Antibody Fv mutants against D-alanine–poly(phosphoribitol) ligase subunit 2

The binder covers a largely helical surface of D-alanine–poly(phosphoribitol) ligase subunit 2 from Actinomycetes, where exposed hydrophobic side chains lie among charged residues and adjoining loops. All structures and effects on binding described here are computed predictions, not measurements.

Target sequence: MTTSSNRPAPESTGDPGTVQTDLLRFLEKRTGRVWATDADVFGTGGLSSLFAMELVVHLERTYGISVRGADLRMENFRTVLQMAALVERLRPPASGGPGA

Starting Fv: VH: EVQLVESGGGLVQPGGSLRLSCAASGFTSGFPGIHWVRQAPGKGLEWVASIMEFFSFISYADSVKGRFTISADTSKNTAYLQMNSLRAEDTAVYYCARHNFTRVVRRGRPHFEVKNYWGQGTLVTVSS VL: DIQMTQSPSSLSASVGDRVTITCRASQSIIKDLAWYQQKPGKAPKLLIYSASTLQSGVPSRFSGSRSGTDFTLTISSLQPEDFATYYCQQEMFLYFTFGQGTKVEIK

Co-folded model of the target and the binder:
């Protein structure tokens, strides 16, 4: 195993506070409401199935993840906290060496 | 090509039961949501029930709660509407409908497109 | 329960006319409103979703707008194929409610 690193590691995007802040901004922009991180975005009656799809695409695009199969469930999207936890679970770990 | 086909309609006496099927073909999306919508003769559209397997969520119109049950078999790409305790006012053409979400790029940015699909409908007549 | 009040119930128009159809929600649904077109004996066809987003393949003469709980479908220059019944539909709280419909007839 070589320790050579010609390519800097990507800037960390693993900070849950940054993911939460970005999601709160996204929700406010889409809904015109301010959200708490533990607010139920479906149970408070604010969202449609089309907006839920917007959320999935937003997470995949912004964080470079793929949400498929068992991860594609309402409980993973019900709050900003749960979406941030999903993002942390699905994205690759930060690398300190050269990525191929 | 995406296609939805309803089946199972027919003539039934009040208090009877029918099971409708909505078979889908040509879908490549992993985001199924299936809706039943009915239209009585000469009347407007009325939503009946939805199953959002994407969210593990089911909802019903108040007029059918307790009498109708929606379900899906993802292995057969088919949704069902079990209709019990049928009444004359349930007489209608029953449509199934689906959204299909695809990821696209527009002007260099990621987007999604929504396509909406409907079957041709199946007639349910509740009459003595 | 959210009520969708659609007006007018019918209208007569000529090819080339600008046609406007309105739908009012009994409470806020933000922008979660769709417009459908239905021709006799056919299934409905989605025209507009999220109040103003044009469905792929729908002509640009169709547009949608929102002002609070008031939603508008506009056909800028009516074509012969546009004579149909139009429905608004909301999807708030994962319930779906259709307006009563607007029949657009040839004058």
């Amino acid at each position: 195993m070589t320790t050579s690193s010609n390519r800097p590691a990507p800037e960390s995007t693993g900070d849950p506070g940054t993911v939460q802040t970005d999601l709160l901004r996204f929700l406010e922009k889409r809904t015109g409401r301010v959200w708490a991180t533990d607010a139920d975005v479906f149970g408070t009656g604010g969202l449609s199935s089309l907006f839920a799809m917007e959320l999935v695409v937003h997470l995949e695009r912004t964080y470079g993840i793929s949400v498929r199969g068992a991860d594609l469930r309402m409980e993973n999207f019900r709050t900003v906290l749960q979406m941030a936890a999903l993002v942390e679970r699905l994205r690759p770990p930060a690398s300190g060496g050269p990525g191929a | 090509e995406v296609q939805l086909v309803e089946s199972g309609g027919g003539l039934v006496q009040p208090g009877g039961s029918l099971r409708l099927s909505c078979a889908a073909s040509g879908f490549t999306s992993g985001f199924p949501g299936i809706h039943w919508v009915r239209q009585a003769p000469g009347k407007g559209l009325e939503w009946v029930a939805s199953i959002m397997e994407f969210f593990s969520f089911i909802s019903y119109a108040d007029s059918v709660k307790g009498r109708f049950t929606i379900s899906a078999d993802t292995s057969k790409n088919t949704a069902y509407l079990q209709m019990n305790s049928l009444r004359a006012e349930d007489t209608a053409v029953y449509y199934c409908a689906r959204h299909n979400f695809t990821r696209v790029v527009r002007r260099g940015r990621p987007h999604f497109e929504v396509k909406n699909y409907w079957g041709q409908g199946t007639l349910v007549t509740v009459s003595s | 329960d959210i009520q969708m009040t659609q007006s007018p119930s019918s209208l007569s128009a000529s090819v080339g006319d600008r046609v406007t159809i309105t739908c009012r929600a009994s409470q806020s649904i933000i922008k979660d409103l769709a417009w459908y077109q239905q021709k006799p004996g056919k299934a409905p066809k989605l025209l507009i979703y999220s109040a103003s987003t044009l469905q792929s393949g729908v002509p640009s003469r169709f547009s949608g707008s929102r002002s609070g709980t008031d939603f508008t479908l506009t056909i800028s220059s009516l074509q012969p194929e546009d004579f149909a019944t139009y429905y608004c539909q909301q999807e708030m709280f994962l319930y779906f409610t259709f307006g009563q419909g607007t029949k657009v007839e040839i004058k």

Heavy- and light-chain residues carry the prefixes H: and L:, and target residues carry none. Numbering is sequential along each chain. Each mutant is made from, and compared with, the reference: the best design so far, initially the starting Fv.

1. The first mutant combines H:F55→Y, H:F101→Y and L:E91→D. H:F55 rests against F42, S49, A52 and M74, H:F101 against L50 and M53, and L:E91 touches S48 and hydrogen-bonds to S49. The mutant ranks lower and cannot be placed reliably on the target. Hydroxyls at greasy contacts or the shorter acid could be responsible, but their effects cannot be separated.

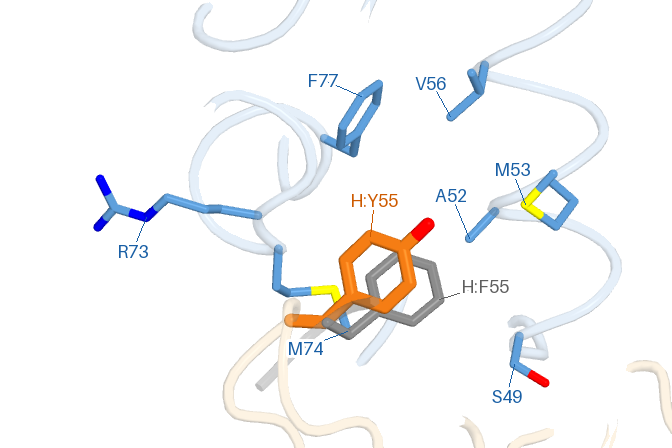
H:F55→Y near A52, M53 and M74, with the old side chain gray, the new one orange and target residues blue. Only one of the repeated predictions is pictured each time, with dashes for its possible hydrogen bonds; the text follows the consensus of the predictions, so the two can differ.

2. H:F101→R replaces the CDR-H3 ring that lies on L50 and M53. The modelled interface improves greatly, and this mutant becomes the reference. The arginine keeps the L50 contact and forms a salt bridge with E54, despite the like charge of R30 nearby. The pose shifts, bringing H:F57 onto F42 and S49 while H:F31 leaves M53 and L72. Arginine probably suits this border between hydrophobic and acidic surface, although the shift may also contribute.

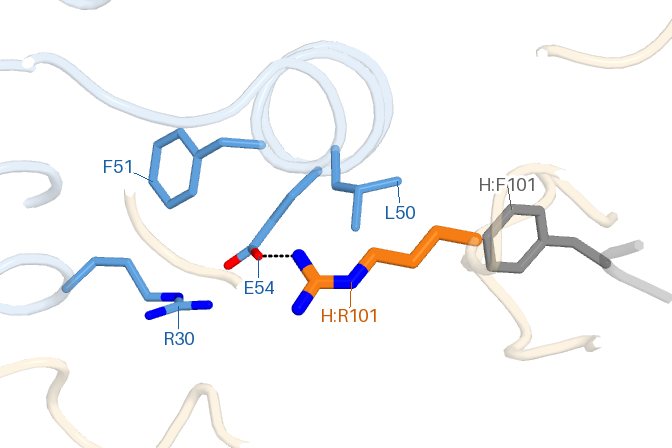
H:F101→R near R30, L50 and E54, with the old binder laid onto the new pose.

3. H:F55→L is paired with H:N100→I. H:F55 now contacts A52, V56, L72, R73 and F77 and makes a backbone hydrogen bond with M74, while H:N100 only grazes L50. This pair ranks lower. The leucine keeps most of those contacts, but the isoleucine finds no steady partner and H:R103 leaves M53. Replacing the asparagine may disturb the CDR-H3 loop.

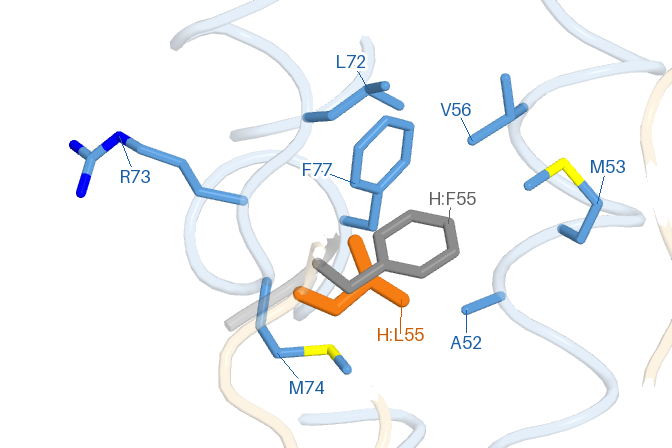
H:F55→L among A52, L72, M74 and F77.

4. Here H:F55→L accompanies H:F57→P and H:N100→D. H:F55 lies in the patch around L72, H:F57 covers F42, S49 and M74, and H:N100 brushes L50. The modelled interface deteriorates. The leucine has no lasting contact, the proline reaches only M74, and the aspartate stays marginal. Proline plausibly both removes a useful ring and distorts CDR-H2.

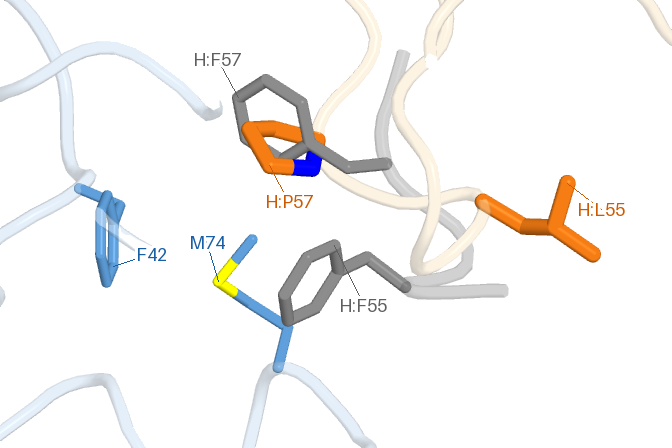
H:F57→P and H:F55→L near F42 and M74, with the old binder laid onto the new pose.

5. H:F55→L, in the same patch, is combined with H:H111→R, which replaces a histidine hydrogen-bonded to R61. The mutant ranks higher, and both mutations are carried forward. The leucine contacts A52, V56, L72, R73, M74 and F77, and H:F54 gains V56, but the arginine hardly reaches R61. Leucine evidently can fit here, though the contacts do not establish which mutation brings the gain.

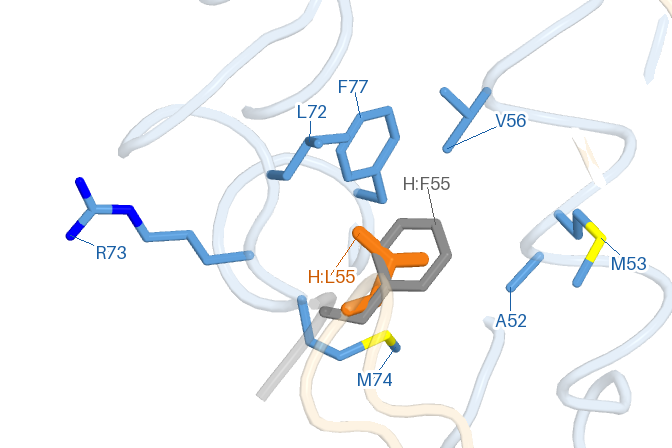
H:F55→L beside V56, L72, R73 and M74.

6. The next mutant carries H:P110→L, L:M92→L and L:F93→S. H:P110 touches E60 and hydrogen-bonds to R61 through its backbone. L:M92 touches T31 and makes backbone hydrogen bonds with S48, and L:F93 lies against R33 and L47. The modelled interface deteriorates sharply, and no dependable pose emerges. Losing the proline's rigidity or the ring's cover of L47 could each be costly.

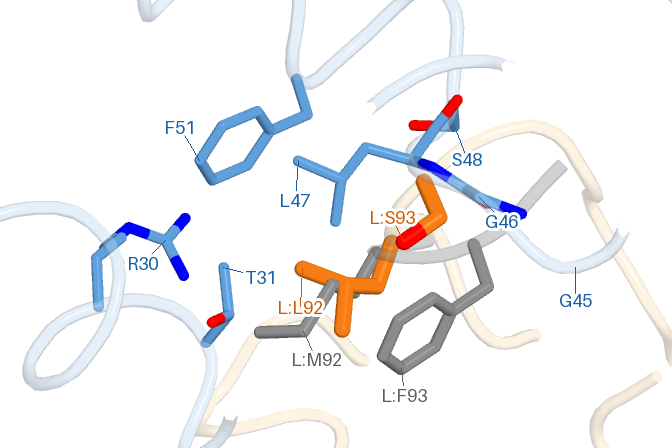
L:M92→L and L:F93→S near T31, L47 and S48, with the mutant laid onto the earlier design's pose.

7. H:H99→Y, H:R103→T and H:P110→E all alter CDR-H3. H:H99 hydrogen-bonds to S49 and touches L50. H:R103 crosses M53 and V57, forms a salt bridge with E60 and hydrogen-bonds to the V67 backbone, while H:P110 meets E60 and R61. The combination ranks far lower, with its placement uncertain. Removing a positive partner of E60 while adding an acid nearby is a likely, though unisolated, cause.

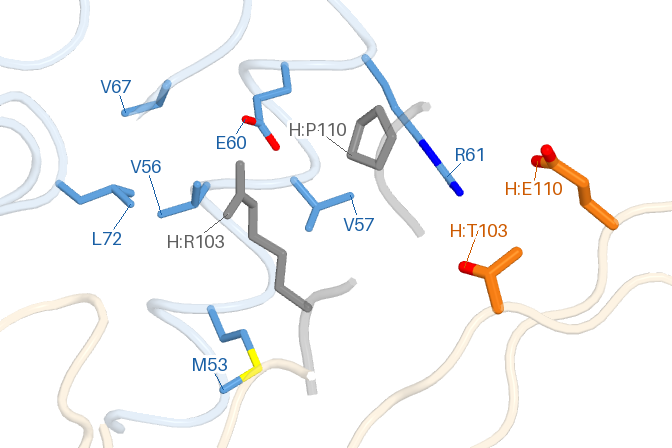
H:R103→T and H:P110→E near V57, E60 and R61, with the mutant laid onto the earlier design's pose.

8. H:P110→L alone replaces the proline beside E60 and R61. Again the modelled interface deteriorates greatly. The leucine merely skims V57 and R61, H:M52 and H:R103 leave M53, and H:H99 loses its hydrogen bond to S49. Such scattered losses suggest that proline holds the loop in shape, which could also account for mutants 6 and 7.

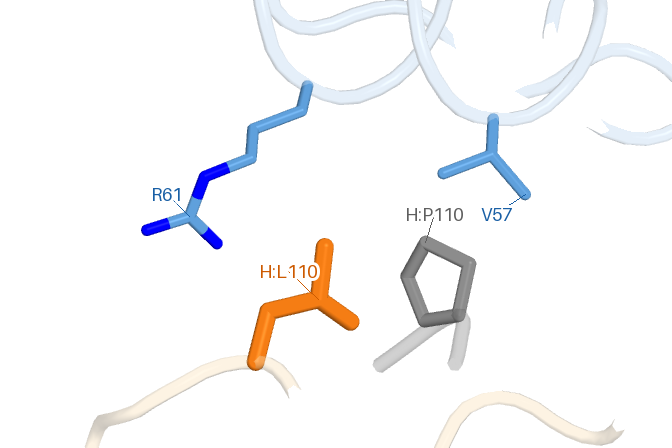
H:P110→L near V57 and R61, with the old binder laid onto the new pose.

9. H:F112→L, L:D32→Y and L:M92→L are introduced together. H:F112 sits on M53, E54 and V57, L:D32 forms a salt bridge with R30 but lies near the like-charged E54, and L:M92 meets T31 and S48. The modelled interface improves, making this mutant the reference. H:L112 keeps the same partners, and L:L92 adds L47 and F51. L:Y32 hydrogen-bonds to both R30 and E54 and lies against L50 and F51. Relieved repulsion and fuller hydrophobic cover probably help, but no mutation can be credited individually.

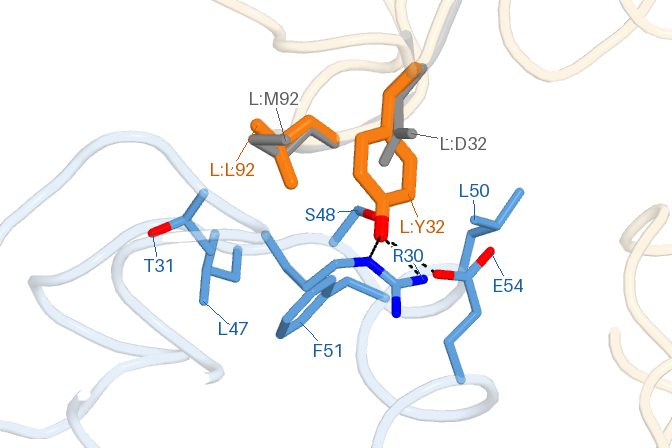
L:M92→L and L:D32→Y near R30, L47, F51 and E54.

10. H:F31→P is paired with L:E91→M. H:F31 has no steady target contact, whereas L:E91 touches L50 and hydrogen-bonds to S48 through its backbone. The result ranks far lower. The proline stays out of contact and the methionine keeps the glutamate's contacts, yet H:R103 loses V57 and its salt bridge with E60. The effect appears to be indirect.

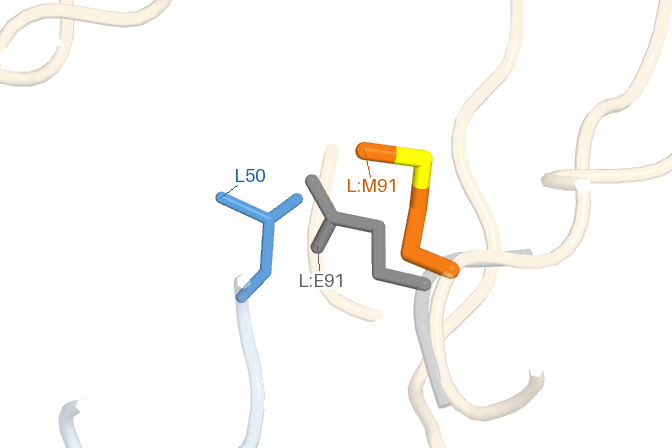
L:E91→M beside L50.

11. L:E91→M alone changes the CDR-L3 residue next to S48 and L50. This single mutation also ranks far lower, so it could suffice to explain mutant 10. Its own contacts persist, but L:Y32 leaves L50 and L:L94 leaves G46. The glutamate may organize the neighbouring loops, although the contacts do not show how.

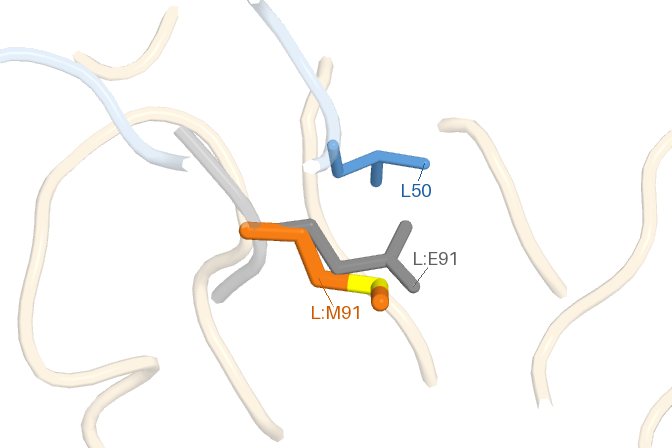
The single mutation L:E91→M, with L50.

12. H:S56→P, H:F57→P and H:R101→G are combined. H:S56 grazes M74, H:F57 spans F42, S48, S49, A52 and M74, and H:R101 touches L50 and pairs with E54. A large deterioration of the modelled interface follows. H:P56 reaches S49, but H:P57 disengages and the glycine only brushes L50 and M53. Losing both the aromatic cover and the salt bridge is the likely cause.

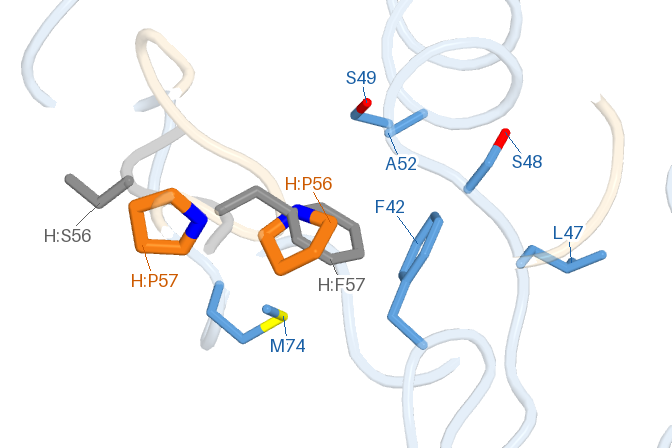
H:F57→P and H:S56→P near F42, S49 and M74.

13. H:R101→F removes the arginine at L50 and E54, while L:E91→M replaces the glutamate at S48 and L50. The mutant ranks lower. The restored ring contacts L50 and M53 without a salt bridge, the methionine keeps the old contacts, and L:Y32 again leaves L50. The drop is milder than with L:E91→M alone, so arginine's advantage may depend on the surrounding residues.

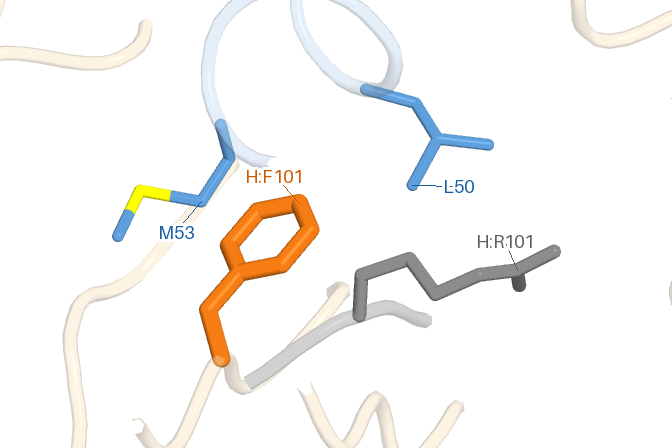
H:R101→F near L50 and M53, with the old binder laid onto the new pose.

14. H:F54→R replaces a CDR-H2 ring resting on V56 and L72. The modelled interface deteriorates severely, leaving no trustworthy pose. These hydrophobic partners presumably cannot compensate for burying a charge.

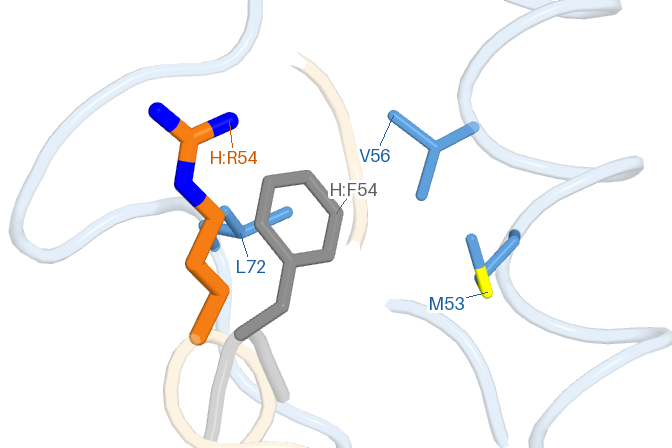
H:F54→R near M53, V56 and L72.

15. H:R109→Q changes a CDR-H3 residue in only glancing contact with R61. The ranking is essentially unchanged, and the reference stays. Glutamine is equally peripheral, suggesting that charge matters little here.

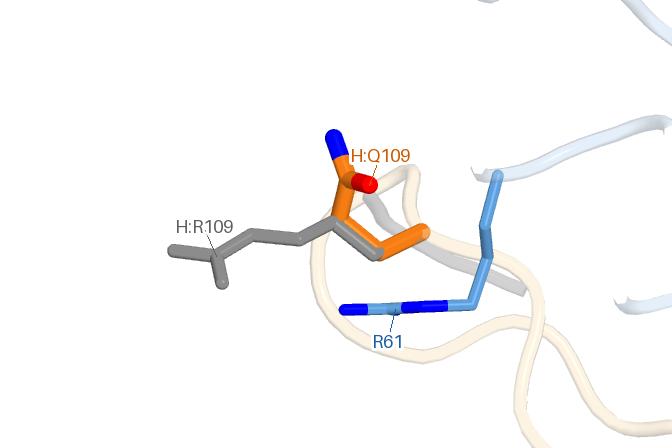
H:R109→Q near R61.

16. H:L55→T, H:F57→Y and L:L94→G are made together. H:L55 contacts L72, R73 and M74, H:F57 covers the surface from F42 and S49 to M74, and L:L94 lies against G46 with a backbone hydrogen bond. This mutant ranks far lower. The threonine disengages and the glycine keeps only fleeting contacts. The tyrosine retains F42 and M74 and hydrogen-bonds to R78, but leaves S48, S49 and A52. The new bond apparently cannot offset the lost packing.

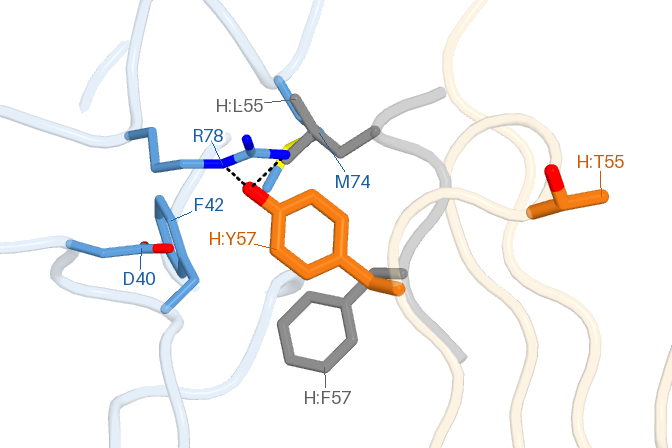
H:F57→Y and H:L55→T near F42, M74 and R78, with the old binder laid onto the new pose.

The best design overall is mutant 9, which carries H:F55→L, H:F101→R, H:H111→R, H:F112→L, L:D32→Y and L:M92→L. It ranks far higher than the starting Fv, and its interface is predicted with confidence.

Final Fv: VH: EVQLVESGGGLVQPGGSLRLSCAASGFTSGFPGIHWVRQAPGKGLEWVASIMEFLSFISYADSVKGRFTISADTSKNTAYLQMNSLRAEDTAVYYCARHNRTRVVRRGRPRLEVKNYWGQGTLVTVSS VL: DIQMTQSPSSLSASVGDRVTITCRASQSIIKYLAWYQQKPGKAPKLLIYSASTLQSGVPSRFSGSRSGTDFTLTISSLQPEDFATYYCQQELFLYFTFGQGTKVEIK

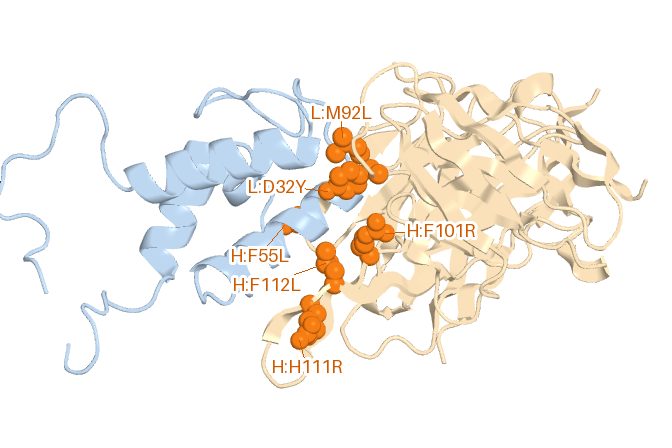
The final complex, with the target pale blue, the binder pale orange and the side chains that differ from the start as orange spheres.

The predictions favor a binder that covers the target's hydrophobic patches and pairs with the charges at their edges. H:F54, H:L55 and H:F57 supply nonpolar cover for V56, L72, M74 and F42, as H:L112 does for M53 and V57, and L:L92 and L:F93 for L47. Long, positive side chains at H:101 and H:103 reach E54 and E60, and a tyrosine at L:32 bridges R30 and E54. CDR-L3 backbone hydrogen bonds hold G46 and S48. Single mutations argue most directly for arginine at H:101, for keeping H:P110 and L:E91, and against a positive charge at H:54, whereas H:109 tolerates glutamine. Prolines in CDR-H2 and small or polar replacements for contacting hydrophobic residues are also best avoided, although that evidence comes only from combined mutations.